A minibinder and its variants against a Plasmodium leucine-rich repeat protein

The starting design is a helical minibinder of 69 residues that lays its third helix across the strands and neighboring loops of a leucine-rich repeat protein from Plasmodium. All structures and outcomes here are computed predictions, not experimental measurements.

Target sequence: MNKGFEFFFLHQKDNKEKDNKEKDNKEKDNKEKDNKEKDIMFNIKNGLCDLEKTLDGEGYAYSNLTCRKKGIDFIPKSITRYIHLKYINLSHNNINDLVHLYFLPNIIFLDVSYNMLKEIVELKKEYLKNCIYINLSHNLISHMNNIFLKNLLEFNISYNTINNNNNIKNINFKNKLNNLLDLDISFNPIENLDFHTLMPNLVVLRINDNSTISMDKLNNLNNFKCLQSLFMQNYLYFKDISYKDVKEILLQNSKDIHLLKFNGNRLNKKTDHIEQADVNK

Starting binder sequence: MLYELTKNFIKDYKKDPEEGLKKLLEAIKKAGGDRRANLFLVLKWAKDAFDDEEDFEKAISLVEELAKQ

Predicted starting complex, target first:
């Protein structure tokens, strides 16, 4: 019943033995960290909302944390006590590590966009296991290694530094993302489409503003067997090509699949004589 | 499943915005999983069907109300 509380108390420490005179740098660093953590937790507590009856029906707990634009540098370990959180928005902060969020068992929706994350590593099977939406856009992510994400439906990793050339495996998932329907990897130096085996049921692929996938690799769209909608706005190699010719190129490179839309517009409409004023711009 | 709901919602909303939202809410109630998160994803995926940002924000406010039920 209260195993979480017992383990939580086991992590608390007594600071009874330290009024030592030797060093102020250690004491100063600890005091500064404690004060910063208190400021962060104040902002977090103010961002808690949406009281819901707990799953066991015995009480109420906050299900939502919205704490944007508060200058948060790290997520304090004390966040782990809020085990009933389902929806978390910590976007537009300075967070560089998500480890303490992994201990929250009920997260369904996670937005940590516009932060300072450099990698996502060692996402164990039990971490984020109920999460269906993750927004990691506008971070500094270059590596995603040893990742388990079973239930994810939408994954936004746009505006990062992920490169997937043949000699560097910067994306390493321990399981296929069988439920993933929408991937946004726009504004990454992606050089190929070889990640299709990880996402066999992908329906929407967004690779806007790409300059690193050559046109001869577009035939690999055929490997995304469920793909229906492709976004490649501002793709370098379509820059000076008419929409009619872009449409033909896409149809030639997707003969084995049922690609229906490009940049939000139908590809095989019999009403092509009605111009789409803004297809590629 | 949710992507098909999105495609149906876009058609219904363009025909009749109020009825389209009502039909979406009924479909989300019948779907498994978390209703608030599923409704948010459907509305987000259908963003282009809304007339402007104000209409989109009104639909998001509906998601917030649903979370209280």
């Amino acid at each position: 019943m209260n195993k979480g509380f017992e383990f939580f108390f086991l992590h608390q420490k007594d600071n009874k033995e330290k009024d030592n005179k030797e060093k102020d740098n250690k004491e100063k660093d600890n005091k500064e960290k404690d004060n910063k953590e208190k400021d962060i937790m104040f902002n977090i507590k103010n961002g808690l909302c949406d009281l819901e009856k707990t799953l066991d029906g015995e009480g109420y707990a906050y299900s939502n944390l919205t704490c944007r634009k508060k200058g948060i540098d790290f997520i304090p370990k004390s966040i782990t006590r809020y085990i009933h959180l389902k929806y978390i928005n910590l976007s537009h902060n300075n967070i560089n590590d998500l480890v303490h969020l992994y201990f929250l068992p009920n997260i369904i929706f996670l937005d940590v966009s516009y932060n300072m994350l450099k990698e996502i590593v060692e996402l164990k099977k039990e971490y984020l296991k109920n999460c269906i939406y993750i927004n990691l856009s506008h971070n500094l992510i270059s590596h995603m290694n040893n990742i388990f994400l079973k239930n994810l439906l939408e994954f936004n990793i746009s505006y990062n530094t992920i490169n997937n050339n043949n000699n560097i495996k910067n994306i390493n998932f321990k399981n296929k993302l069988n439920n993933l329907l929408d991937l946004d990897i726009s504004f990454n130096p992606i050089e190929n489409l070889d990640f299709h085996t990880l996402m066999p049921n992908l329906v929407v692929l967004r690779i806007n503003d790409n300059s690193t996938i050559s046109m001869d690799k577009l035939n690999n769209l055929n490997n995304f067997k469920c793909l229906q909608s492709l976004f490649m706005q501002n793709y370098l190699y379509f820059k000076d090509i008419s929409y009619k010719d872009v449409k033909e190129i896409l149809l030639q490179n997707s003969k084995d699949i049922h690609l229906l839309k490009f940049n939000g517009n139908r590809l095989n409409k019999k009403t092509d004589h009605i111009e789409q004023a803004d297809v590629n711009k | 499943m949710l992507y098909e709901l999105t495609k149906n919602f876009i058609k219904d909303y363009k025909k009749d915005p109020e009825e389209g939202l009502k039909k979406l809410l009924e479909a989300i109630k019948k779907a498994g999983g978390d209703r608030r998160a599923n409704l948010f994803l459907v509305l987000k995926w259908a963003k282009d069907a809304f007339d402007d940002e104000e209409d989109f924000e009104k639909a998001i406010s509906l998601v917030e109300e649903l979370a209280k039920q």

At one end of helix 3, binder Arg36 pairs with target Asp50, while Asp34, in the binder loop just before it, hydrogen-bonds to target Tyr87. In the middle, binder Ala37, Phe40 and Leu41 cover a largely hydrophobic target patch that includes Phe109, Ile132, Tyr133 and Leu153. Further along, binder Lys44 and Trp45 meet the target's acidic Glu154 and Asp182. From helix 1, Tyr3 rests on target Val203 and Val204, and Lys7 hydrogen-bonds to target Gln228. Each trial makes a mutation in the best binder so far, called the incumbent, and is judged against it.

Trial 1 is R36K, replacing the arginine that forms a salt bridge with target Asp50 and lies against Tyr87. Its predicted effect on binding is to weaken it. The variant has no reliable pose, so its contacts are unknown. Lysine keeps the charge, which suggests that arginine's reach or its flat, hydrogen-bonding guanidinium group also matters.

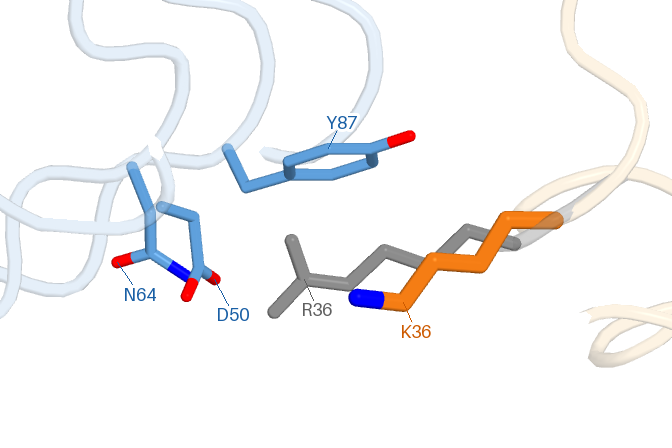
R36K, with the old side chain in gray, the new one in orange, and target Asp50, Asn64 and Tyr87 in blue. These views use one predicted model apiece and draw its polar contacts as dashes; the description keeps to bonds found in a majority of the models.

Trial 2, R36F, offers target Asp50 and Tyr87 an aromatic ring in place of that arginine. This variant is predicted to bind less avidly than the incumbent, and it cannot be placed with confidence. A ring could in principle stack on the tyrosine, but it has no way to pair with the aspartate.

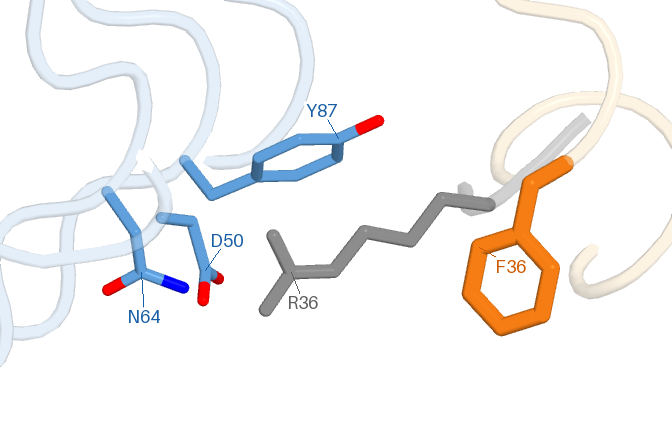
R36F beside target Asp50, Asn64 and Tyr87.

Trial 3, D34M, changes the loop aspartate that hydrogen-bonds to target Tyr87 and touches both it and Ile108. Introducing methionine is expected to lower binding. No dependable pose emerges, but the loss of a good hydrogen-bond acceptor is a plausible cause.

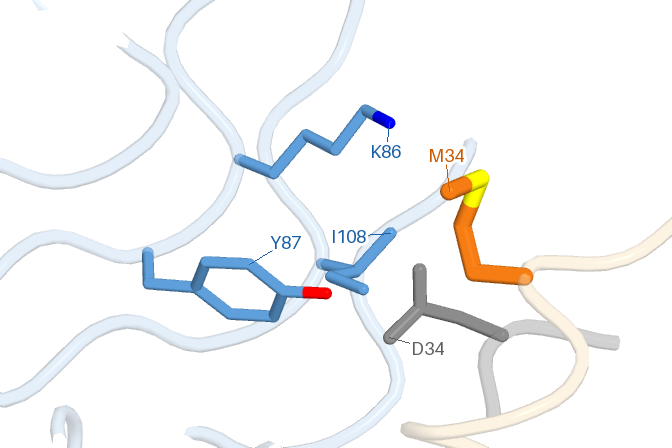
D34M beside target Lys86, Tyr87 and Ile108.

Trial 4, D34I, replaces the same aspartate, next to target Tyr87 and Ile108, with a branched hydrocarbon. The prediction classes it as affinity-reducing, and its placement is uncertain. Taken with methionine, this suggests that hydrophobic bulk does not substitute for a short polar group in this loop.

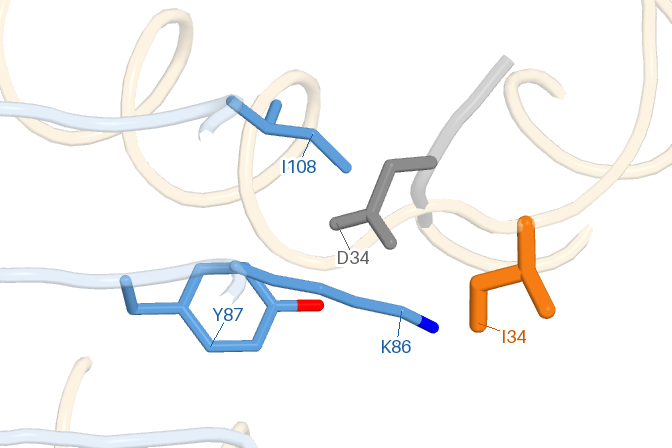
D34I laid onto the incumbent's pose, with target Lys86, Tyr87 and Ile108.

Trial 5, R36W, puts tryptophan where arginine meets target Asp50 and Tyr87. With this mutation, affinity is predicted to decrease. The new contacts cannot be read reliably. Tryptophan has a flat face and a hydrogen-bond donor, but these apparently do not make up for a charged guanidinium.

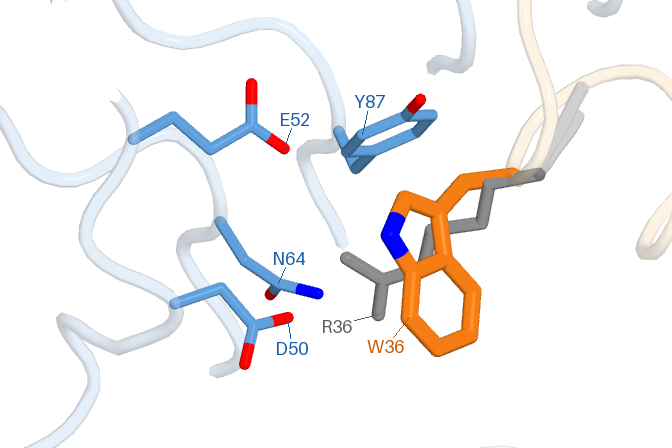
R36W among target Asp50, Glu52, Asn64 and Tyr87.

Trial 6, W45R, exchanges the helix 3 tryptophan that hydrogen-bonds to target Glu154 and Asp182 and presses against the latter. The computed effect is to weaken binding, with no trustworthy arrangement of the complex. Although a positive charge looks suited to these acids, the site may depend on the rigid shape and broad surface of the indole ring.

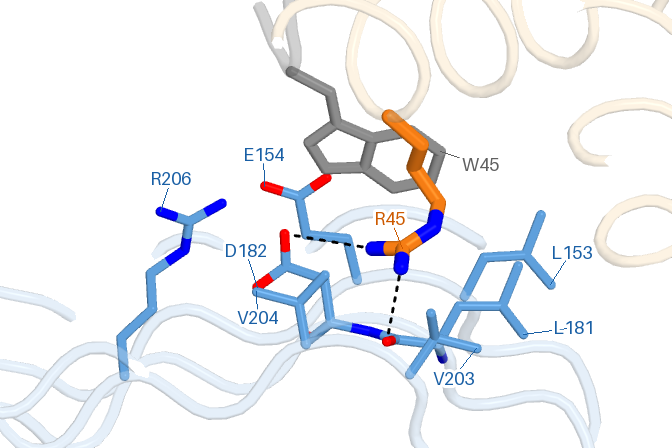
W45R with nearby target residues, including Glu154, Leu181, Asp182 and Arg206.

Trial 7, R36M, substitutes a flexible, neutral chain for the arginine contacting target Asp50 and Tyr87. The variant is expected to bind less avidly than the incumbent. Its pose is unresolved, but the results at this position suggest that charge, flatness and a long chain are needed together.

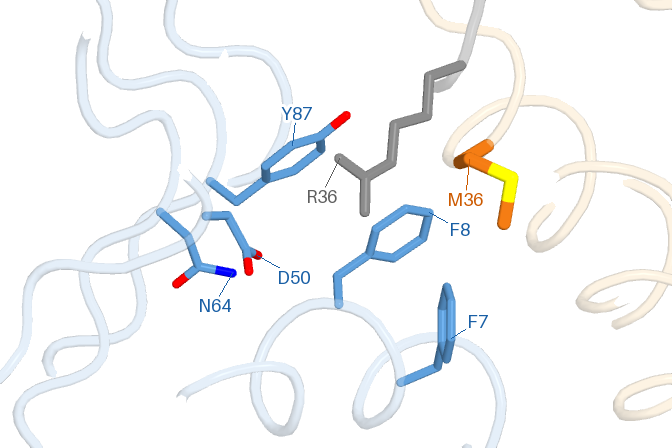
R36M among target Phe7, Phe8, Asp50, Asn64 and Tyr87.

Trial 8, Y3I, alters the helix 1 tyrosine resting on target Val203 and Val204. Introducing isoleucine is predicted to lower binding, and no clear binding mode results. Isoleucine is hydrophobic enough for valines, but may be too short to cover them as the ring does.

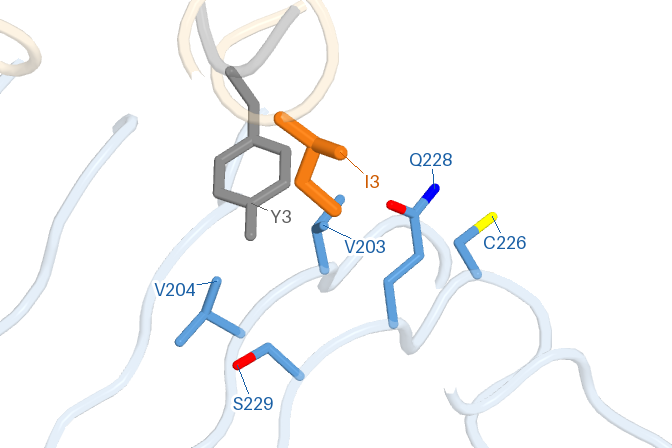
Y3I laid onto the incumbent's pose, with target residues including Val203, Val204 and Gln228.

Trial 9, N38H, changes a helix 3 asparagine that only grazes target Ile132. It is modelled as affinity-reducing. The variant lacks a dependable pose, and so slight an original contact does not explain the loss.

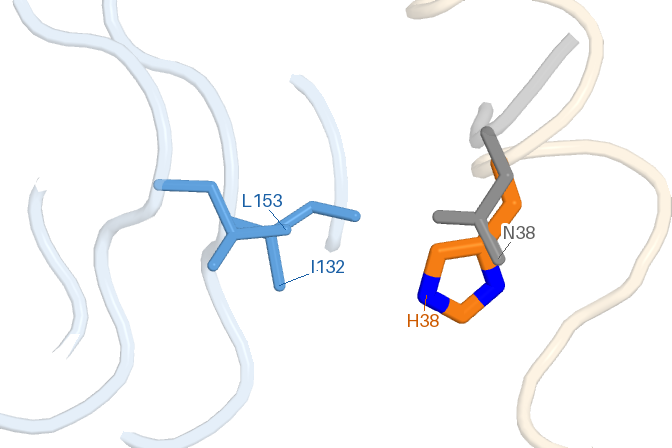
N38H near target Ile132 and Leu153.

Trial 10, K44G, removes the helix 3 side chain that lies along target Tyr133 and Glu154 and forms a salt bridge with the glutamate. Affinity is expected to decrease. The complex is too uncertain to inspect, but glycine can supply neither the packing nor the charge, and it may also loosen the helix. The starting design remains the incumbent.

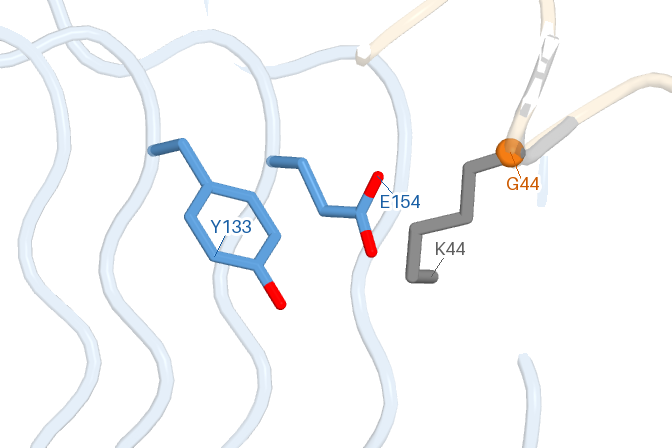
K44G laid onto the incumbent's pose, with target Tyr133 and Glu154.

Trial 11, F56Y, adds a hydroxyl to a helix 4 phenylalanine that has no consistent contact with the target. Its predicted effect is to strengthen binding, and the variant becomes the incumbent. Tyr56 makes no lasting contact either, so any benefit is presumably indirect, perhaps through the binder's own fold.

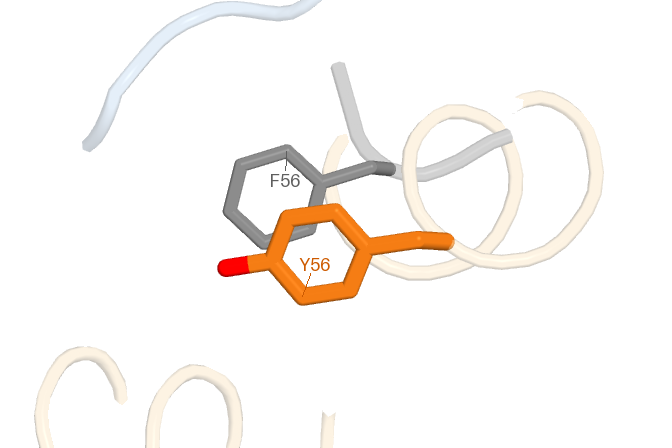
F56Y, with no target residue close enough to be drawn.

Trial 12 tries R36K in the design carrying Tyr56, where the arginine pairs with target Asp50 and lies against Phe8 as well as Tyr87. This variant is predicted to bind far less avidly than the incumbent, so arginine stays. Again there is no reliable pose, and charge alone appears insufficient in either background.

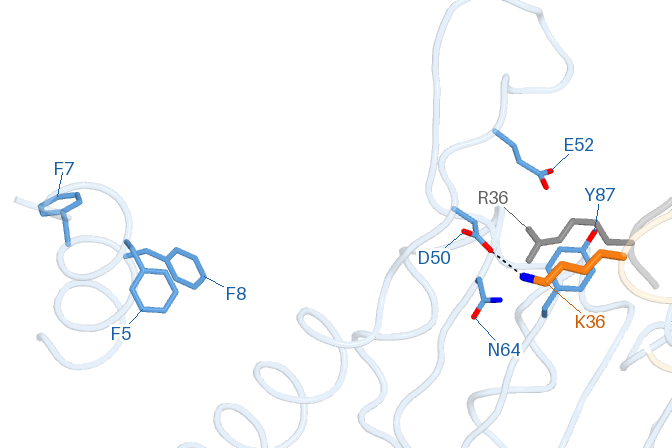
R36K with nearby target residues, including Phe8, Asp50 and Tyr87.

Trial 13, A49F, enlarges an alanine at the end of helix 3 that makes no sustained contact with the target. Introducing phenylalanine is predicted to raise binding greatly, and it joins F56Y in the incumbent. The new ring rests against target Lys261, and the neighboring binder Asp48 gains a salt bridge with target Arg206. The larger side chain probably extends the interface, since lysine's hydrocarbon stem can support a ring, and may help seat this end of the helix.

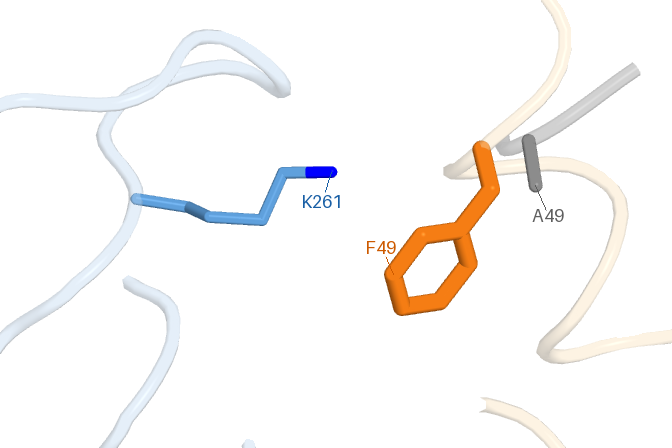
A49F beside target Lys261.

Trial 14, L21V, shortens a helix 2 leucine with no persistent target contact. The prediction classes it as affinity-enhancing, and it is carried forward. Val21 also stays off the target, while binder Asp48 now lies close to target Asp182. Those like charges should repel, so the contacts do not explain the gain.

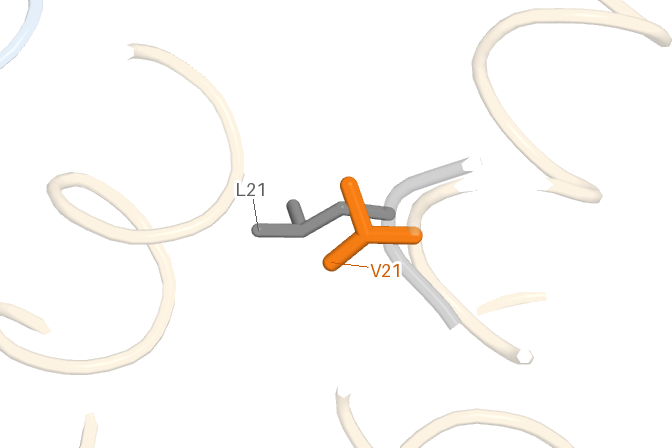
L21V, with no target residue near enough to be drawn.

Trial 15, E64I, replaces a helix 4 glutamate that leans on target Phe7. With this mutation, affinity is expected to decrease, and the glutamate is kept. Ile64 makes no consistent target contact. The longer, more flexible glutamate may reach the ring where isoleucine, though more hydrophobic, cannot.

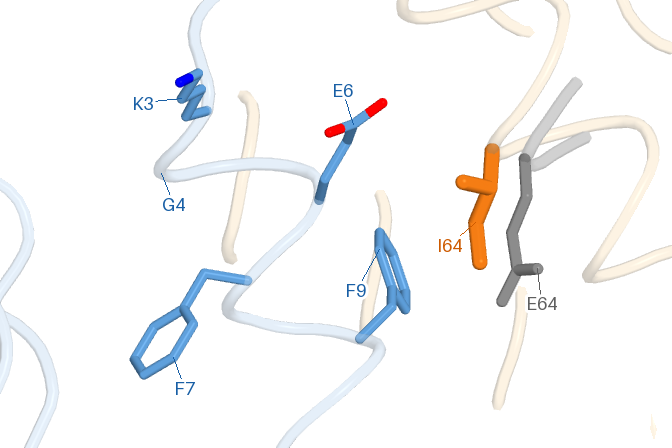
E64I with nearby target residues, including Lys3, Glu6 and Phe7.

The best design of the series carries L21V, A49F and F56Y. It is predicted to bind far better than the start, and its interface is modelled with confidence.

Final binder sequence: MLYELTKNFIKDYKKDPEEGVKKLLEAIKKAGGDRRANLFLVLKWAKDFFDDEEDYEKAISLVEELAKQ

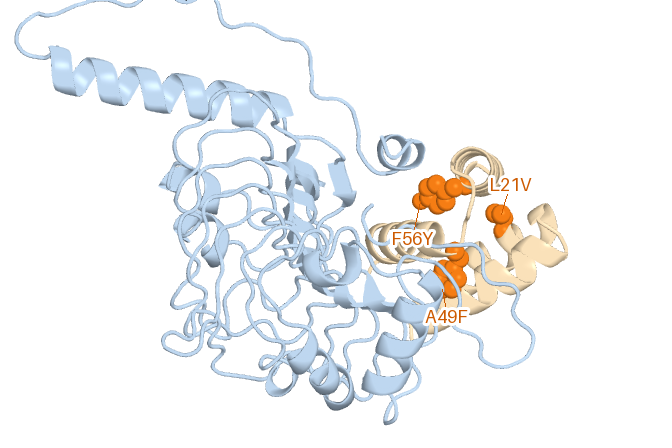
The whole final complex, with the target in pale blue, the binder in pale orange, and the side chains changed by L21V, A49F and F56Y as orange spheres.

Against this target, the predictions favor a binding helix with a hydrophobic middle and specific polar contacts on either side. In the middle, binder Ala37, Phe40 and Leu41 cover target Phe109, Ile132, Tyr133 and Leu153, and binder Leu43 meets target Phe8, although no trial tests these positions. On one side, the favored binder residues are aspartate at 34, to hydrogen-bond with target Tyr87, and arginine at 36, which pairs with target Asp50, lies against Phe8 and Tyr87, and hydrogen-bonds to the Phe8 backbone. On the other, they are lysine at 44 and tryptophan at 45 for the target's Glu154 and Asp182 patch, and phenylalanine at 49 to reach target Lys261, with binder Asp48 pairing with target Arg206.

Elsewhere in the binder, the predictions favor tyrosine at 3 over the target's valines, glutamate at 64 against target Phe7, and Val21 and Tyr56 outside the interface. They disfavor lysine or hydrophobic replacements at 36, hydrophobic side chains at 34, isoleucine at 3 or 64, histidine at 38, glycine at 44 and arginine at 45.